# A minibinder for molybdopterin adenylyltransferase, edit by edit

The surface that this binder covered on molybdopterin adenylyltransferase was mostly helical. One target helix presented a mixture of charged, polar and hydrophobic side chains, and beside it lay a proline and a leucine from another helical segment and an arginine from a loop.

Target sequence: MCDIMSDATSNTQTNAPTPTDSHRRHAQQGYTIEVATISTSRYQEHGSVQAPEDADDVSGAIIVDALRESGHTIRYTLLPDDLDMIQHWFAKAMDGDAIVTTGGTGLSPGDITIEAIRPLLGKEMPGFGEIFRLKSIDEIGYAAMLTRAIAGVARGRAVFCMPGSPNAVRLGIKIIAPEIGHVIEHARGRV

Starting binder, 63 residues: SRSERDARAILAELMDPGDPDFENFAWLLARLFDLARRSGVDDKDAFRREARAVFDLYFPDRR

Here is the predicted structure of the unmutated complex.
């Protein structure tokens, strides 16, 4: 396992003091993070799988690899765009410390991840979507206004939902990986 | 809350409160009941029917 323990630190570690970062990571435990890809077409093709490689899920692999590198334990699930299945999975995912989803956030009638999860949040964290769209402008210009991404907390767990493309998840994980431990600790009243 | 109490009572009709899945699904049902109530729907018999339908779909081995 090449994960960084507990919380991810700031982005690139080129000139950062490494001993202090390691000591803080040892003081915080690694978390269990439930990762789901929501994709009807991928689910129809591959069925239920336990790893993103088993569904040719590049975006899922990016998320899983980055969070393992940060020191976390990851449980991966592939889901279709089905309200009941997403909510049932979400309830089971409360066994973990955080939830990260990719896919099902667009504007078509079949895109329902946000509609399934947002009502279950105790508090929304609107800054995630704002930063996501602000950073998206560099790649896609004003089409970023079509982008939906949300975050919040539910029952002491951090929750992040983002679009499904590999470029979207590369952006999202740069925001999520360094902060996910801090969000969990805030959700639990520890900071 | 009222929705938490109703959800726990209804789910206990369907599964053992000691089941490891009980707390997570009681929590989910409570959120859904609260959402329905905020929308003007407050009907415990309807809540029972919906909880049973979802339960049968996702816990067939616990009927």
């Amino acid at each position: 396992m090449c994960d960084i323990m507990s919380d991810a630190t700031s982005n690139t570690q080129t000139n950062a003091p490494t001993p202090t970062d390691s000591h803080r990571r040892h003081a915080q435990q690694g978390y269990t993070i439930e990762v789901a890809t929501i994709s009807t077409s991928r689910y129809q093709e591959h069925g239920s799988v336990q790893a993103p490689e088993d569904a040719d899920d590049v975006s899922g692999a990016i998320i899983v690899d980055a969070l393992r590198e940060s020191g976390h334990t990851i449980r991966y699930t592939l889901l279709p765009d089905d309200l009941d299945m997403i909510q049932h999975w979400f309830a089971k995912a409360m066994d973990g410390d955080a939830i990260v989803t990719t896919g099902g956030t667009g504007l078509s009638p079949g895109d329902i991840t946000i509609e399934a999860i947002r009502p279950l949040l105790g508090k929304e964290m609107p800054g995630f979507g704002e930063i996501f769209r602000l950073k998206s402008i560099d790649e896609i210009g004003y089409a970023a206004m079509l982008t939906r991404a949300i975050a919040g907390v539910a029952r002491g767990r951090a929750v992040f939902c983002m679009p499904g493309s590999p470029n979207a998840v590369r952006l999202g994980i740069k925001i999520i990986a360094p902060e996910i431990g801090h969000v969990i600790e805030h959700a639990r009243g520890r900071v | 809350s009222r929705s938490e109490r109703d959800a726990r009572a209804i789910l206990a009709e369907l599964m053992d409160p000691g089941d490891p899945d009980f707390e997570n699904f009681a929590w989910l049902l409570a959120r859904l009941f609260d959402l329905a109530r905020r929308s003007g729907v407050d009907d415990k018999d309807a809540f029972r029917r919906e909880a049973r339908a979802v339960f049968d779909l996702y816990f067939p081995d616990r009927r």

All structures and binding effects described here were computed, and however reasonable they look, none was measured.

In the starting design, binder helix 2 supplied most of the interface. Its D21, E23 and N24 made polar contacts, while F25, W27, L28, R31 and L35 rested against the target. Binder Y58 in helix 3 and F59 in the following loop completed the footprint. Each mutant was made from, and compared with, the best design so far, called the template.

## 1. W27->A/Y58->L

The double edit W27->A/Y58->L underperformed the template by a wide margin in silico. Binder W27 had lain against target F90, M94, A154 and R155. Binder Y58 had touched target D84, M85 and H88 and hydrogen-bonded to the backbone of the first two. With both rings gone, the binder could not be placed reliably. Lost buried surface was a likely cause, but the two effects could not be separated.

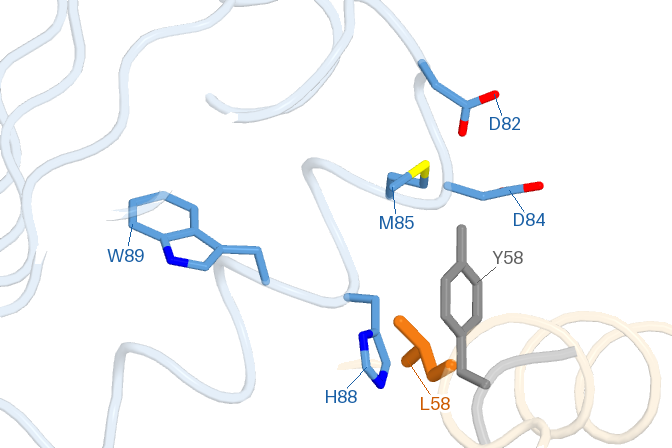
Y58->L overlaid on the template's pose near target D84, M85 and H88, with the old side chain gray, the new one orange and target residues blue. Dashes in these pictures mark polar contacts in a single prediction; a bond that most other predictions lack is treated as absent in the text.

## 2. R31->P

R31->P was predicted to diminish binding sharply. The arginine had leaned on target L120, whereas the mutant had no dependable docking position. Proline lacks the backbone NH needed for helical hydrogen bonding, so it probably distorted helix 2.

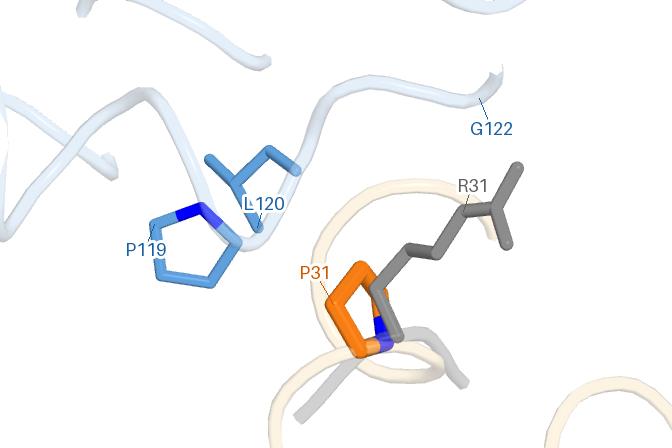
R31->P overlaid on the template's pose, beside target P119, L120 and G122.

## 3. L28->M

With L28->M, the design was far less likely to bind, by the model. Binder L28 had sat among target Q87, A91 and L120, and the mutant gave no trustworthy complex. Methionine is also hydrophobic, but its longer, flexible chain may have fitted this space less well than branched leucine.

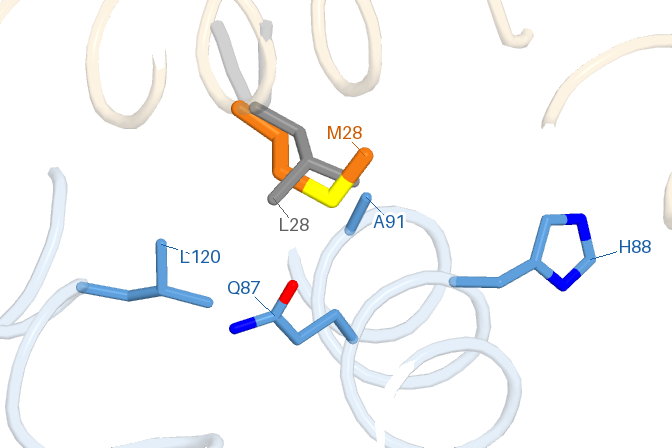
L28->M among target Q87, H88, A91 and L120.

## 4. W27->T

The W27->T mutant was greatly inferior by the score. The broad indole had spanned the target from F90 and M94 to A154 and R155, and without it the binder's placement became uncertain. Threonine is probably too small to cover that patch, and it is also a poor helix former.

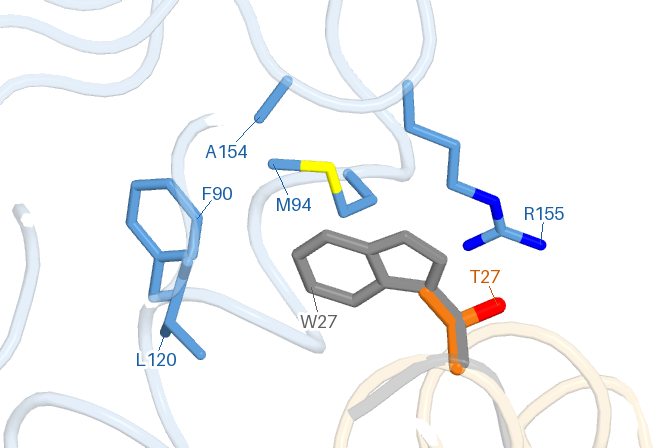
W27->T superimposed on the template's pose, with target F90, M94, L120, A154 and R155.

## 5. L28->S

In silico, L28->S underperformed severely. No convincing complex emerged once leucine's contacts with target Q87, A91 and L120 were removed. A short, polar serine would be expected to leave a gap and put a hydroxyl in largely nonpolar surroundings.

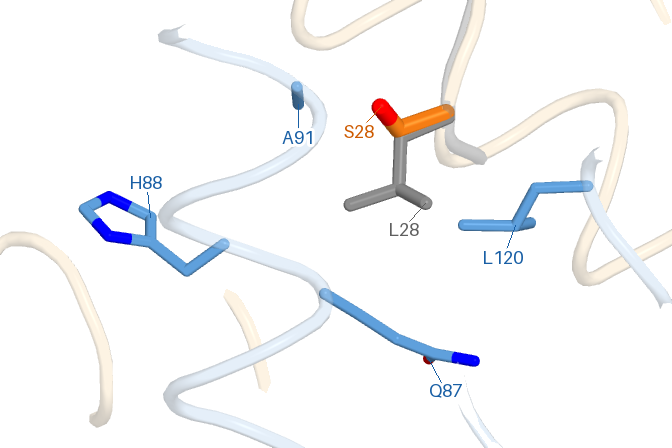
L28->S superimposed on the template's pose, near target Q87, H88, A91 and L120.

## 6. L28->I

L28->I made binding much less likely, by the model. Leucine had nestled against target Q87, A91 and L120, but its isomer gave no well-defined arrangement. Isoleucine branches closer to the backbone. Taken with methionine and serine, this suggested that position 28 depended on side-chain shape as well as hydrophobicity.

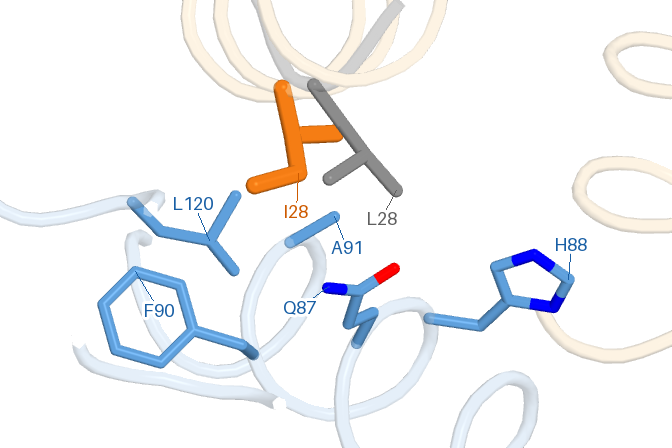
L28->I with target Q87, H88, F90, A91 and L120.

## 7. L32->R

L32->R was predicted to boost binding. This helix 2 leucine had only grazed target Q87 and L120, whereas arginine formed a salt bridge with target D84 and a hydrogen bond to Q87. A long, positive side chain apparently suited this polar end of the site.

Elsewhere, binder L57 gained contact with target D84 and H88. Binder E23 lost its backbone hydrogen bond to target R155, and binder W27 and Y58 lost their packing with target M94 and D84, respectively. The mutant became the template.

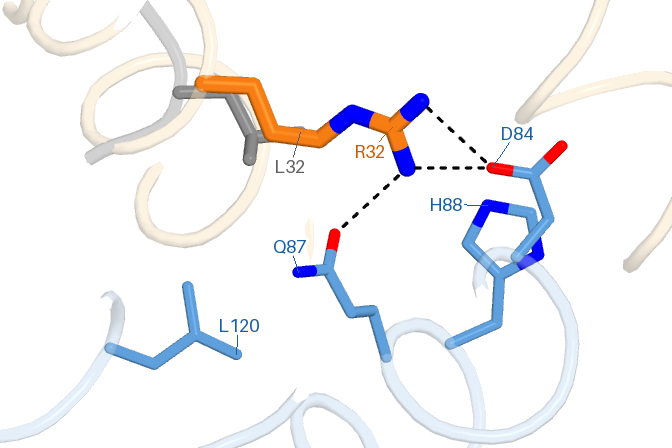
L32->R beside target D84, Q87, H88 and L120.

## 8. R31->V/K44->L

The R31->V/K44->L mutant outperformed the template in silico. Binder R31 had touched target L120 and, in this template, hydrogen-bonded to the backbone of target P119. Valine kept only the L120 contact, a natural pairing of nonpolar groups. Position 44, in helix 3, had no consistent target contact before or after.

Binder W27 gained packing with target A91, as did binder Y58 with target M85, while binder L57 let go of target D84. Neither edit could be credited alone, and both were carried forward.

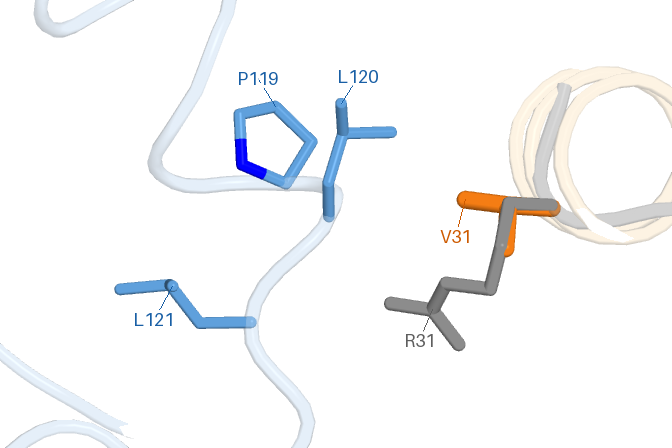
R31->V next to target P119, L120 and L121.

## 9. D21->W/F25->V

By the score, D21->W/F25->V was far inferior. Binder D21 had formed a salt bridge with target K92, despite lying near the negative D95, and binder F25 had covered target H88 and A91. The mutant could not be docked with any certainty. The lost charge pair, the bulky tryptophan or valine's weak helical preference could each have contributed.

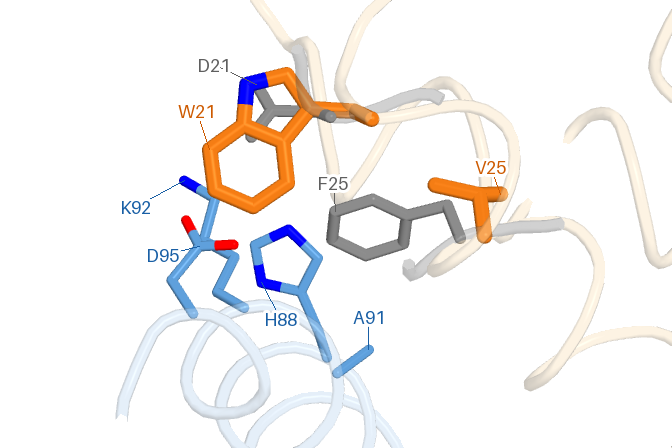
D21->W/F25->V facing target H88, A91, K92 and D95.

## 10. F25->S/V31->I

F25->S/V31->I left predicted binding about the same. Serine gave up the ring's contacts with target H88 and A91, isoleucine met target L120 as valine had, and binder Y58 lost its packing with target M85. Unless the edits offset each other, the F25 ring was dispensable, which hinted that D21->W had mattered in the previous mutant. The template was retained.

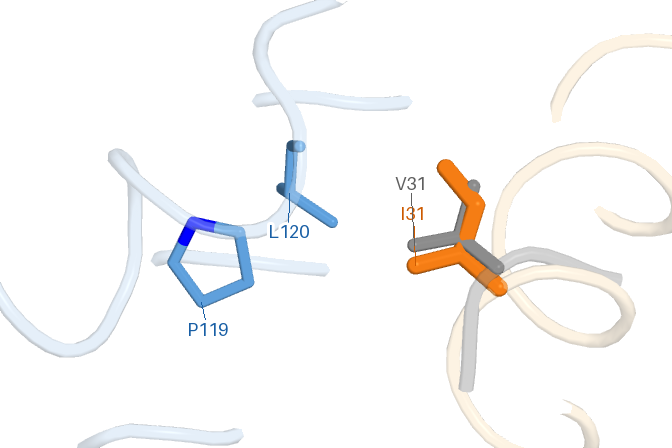
V31->I beside target P119 and L120.

## 11. W27->F

For W27->F, predicted binding diminished greatly. Tryptophan had reached target F90, A91, M94, L120 and R155, while phenylalanine missed A91 and M94. Binder N24 and V31 gained contact with target M94 and P119, respectively, but binder L28 lost target L120. In this template, those adjustments apparently did not make up for the smaller ring.

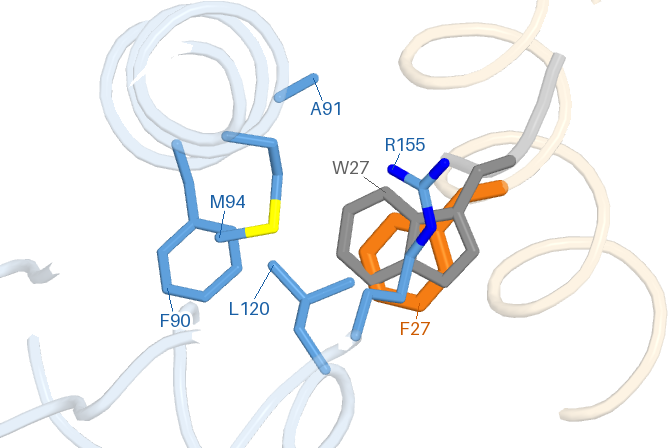
W27->F among target F90, A91, M94, L120 and R155.

## 12. R32->E

The charge reversal R32->E underperformed in silico. The salt bridge to target D84 and the hydrogen bond to target Q87 disappeared, and glutamate merely brushed Q87. Like the comparison with leucine, this pointed to the value of a positive hydrogen-bond donor near the target's aspartate.

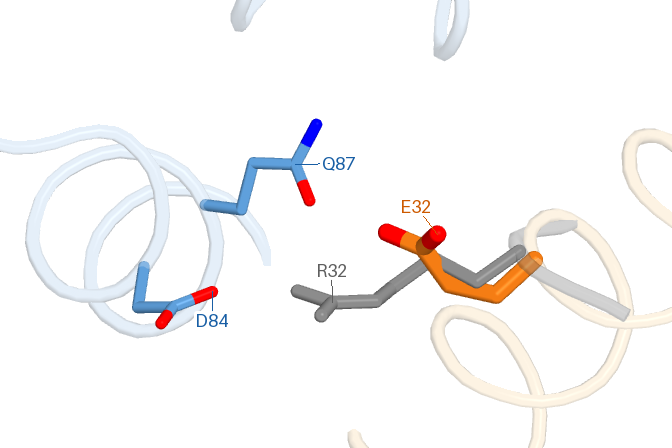
R32->E near target D84 and Q87.

## 13. E23->V

The E23->V mutant was about as likely to bind as the template, by the model. Both residues only skimmed target R155 from helix 2, although binder Y58 lost its packing with target M85. The negative charge seemed to contribute little here, and the edit was not kept.

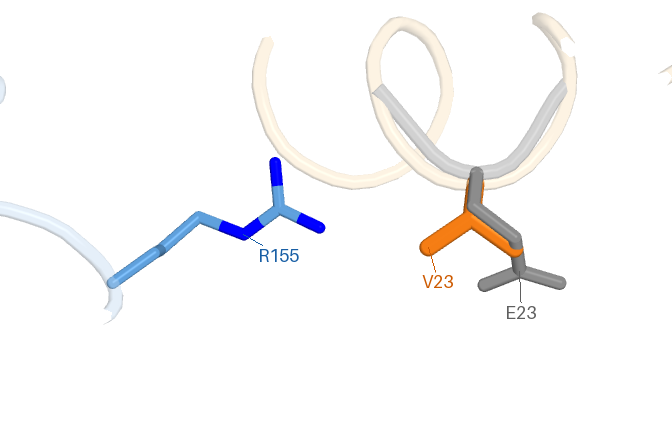
E23->V beside target R155.

## 14. V54->S

V54->S was far superior by the score. In helix 3, valine had made no lasting target contact, and serine made only a glancing one with target H88. A turn along the helix, however, binder Y58 gained a hydrogen bond to target D84. The smaller residue may have let helix 3 settle more favorably, though serine's own contact did not explain so large a gain. This mutant became the template.

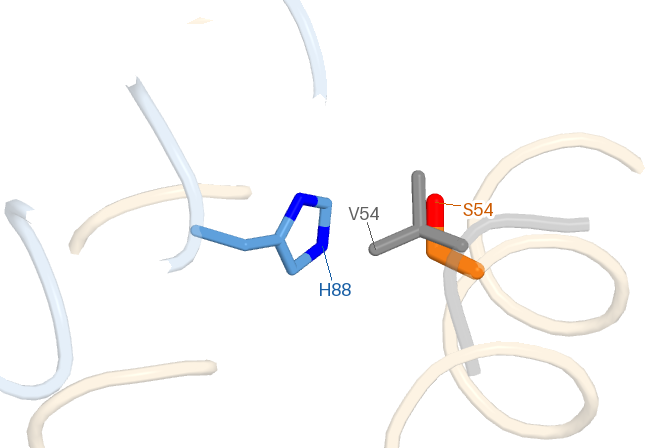
V54->S near target H88.

## 15. W27->F

Made in the template carrying S54, W27->F performed on a par with it in silico. Phenylalanine held target M94, L120 and R155 but lost F90 and A91. Binder N24 gained target M94, and binder V31 and L35 both reached target P119.

The same edit had been very costly with V54, so the cost of a smaller ring depended on the rest of the binder. Firmer anchoring by helix 3 may have provided the tolerance. The template kept W27.

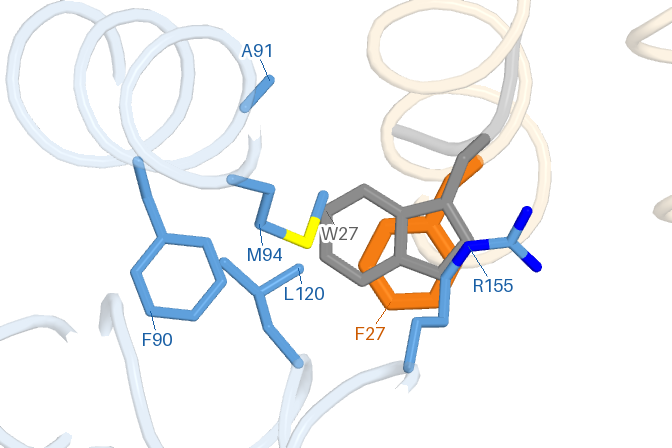
W27->F with target F90, A91, M94, L120 and R155.

## What this target wants from a binder

The best design overall was mutant 14, carrying R31->V/L32->R/K44->L/V54->S. It far outperformed the starting design in silico, and its interface was predicted with confidence.

Final sequence: SRSERDARAILAELMDPGDPDFENFAWLLAVRFDLARRSGVDDLDAFRREARASFDLYFPDRR

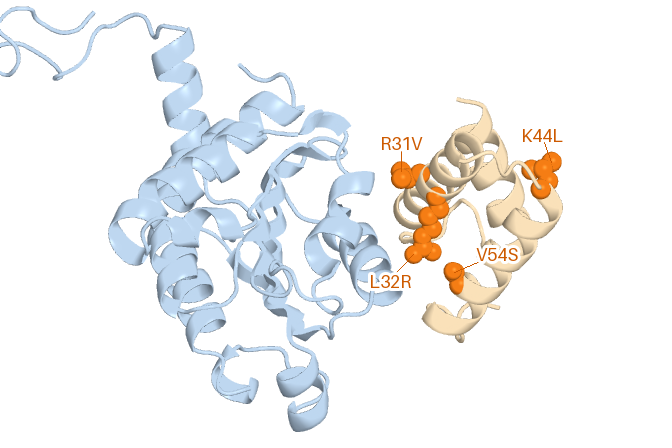
The whole final complex, with the target pale blue, the binder pale orange and the side chains that differ from the start as orange spheres.

The predictions favored a hydrophobic center on binder helix 2. Tryptophan at 27 covered target F90, A91, M94, L120 and R155, and leucine at 28 fitted against target Q87, H88 and A91. Valine at 31 suited target L120, although it was introduced only together with L44.

Around that center, they favored matched polar groups: binder D21 with target K92, binder N24 with target A91, D95 and R155, and binder R32 with target D84 and Q87. On helix 3, they favored a small serine at 54 alongside Y58, which lay against target D84, M85 and H88 and hydrogen-bonded to D84. Binder position 23, and probably 25, allowed more freedom.

The predictions argued against small residues at 27, proline at 31, a negative charge at 32, the D21->W/F25->V pair, and even conservative replacements of L28. Phenylalanine at 27 was tolerated only in the template that carried S54.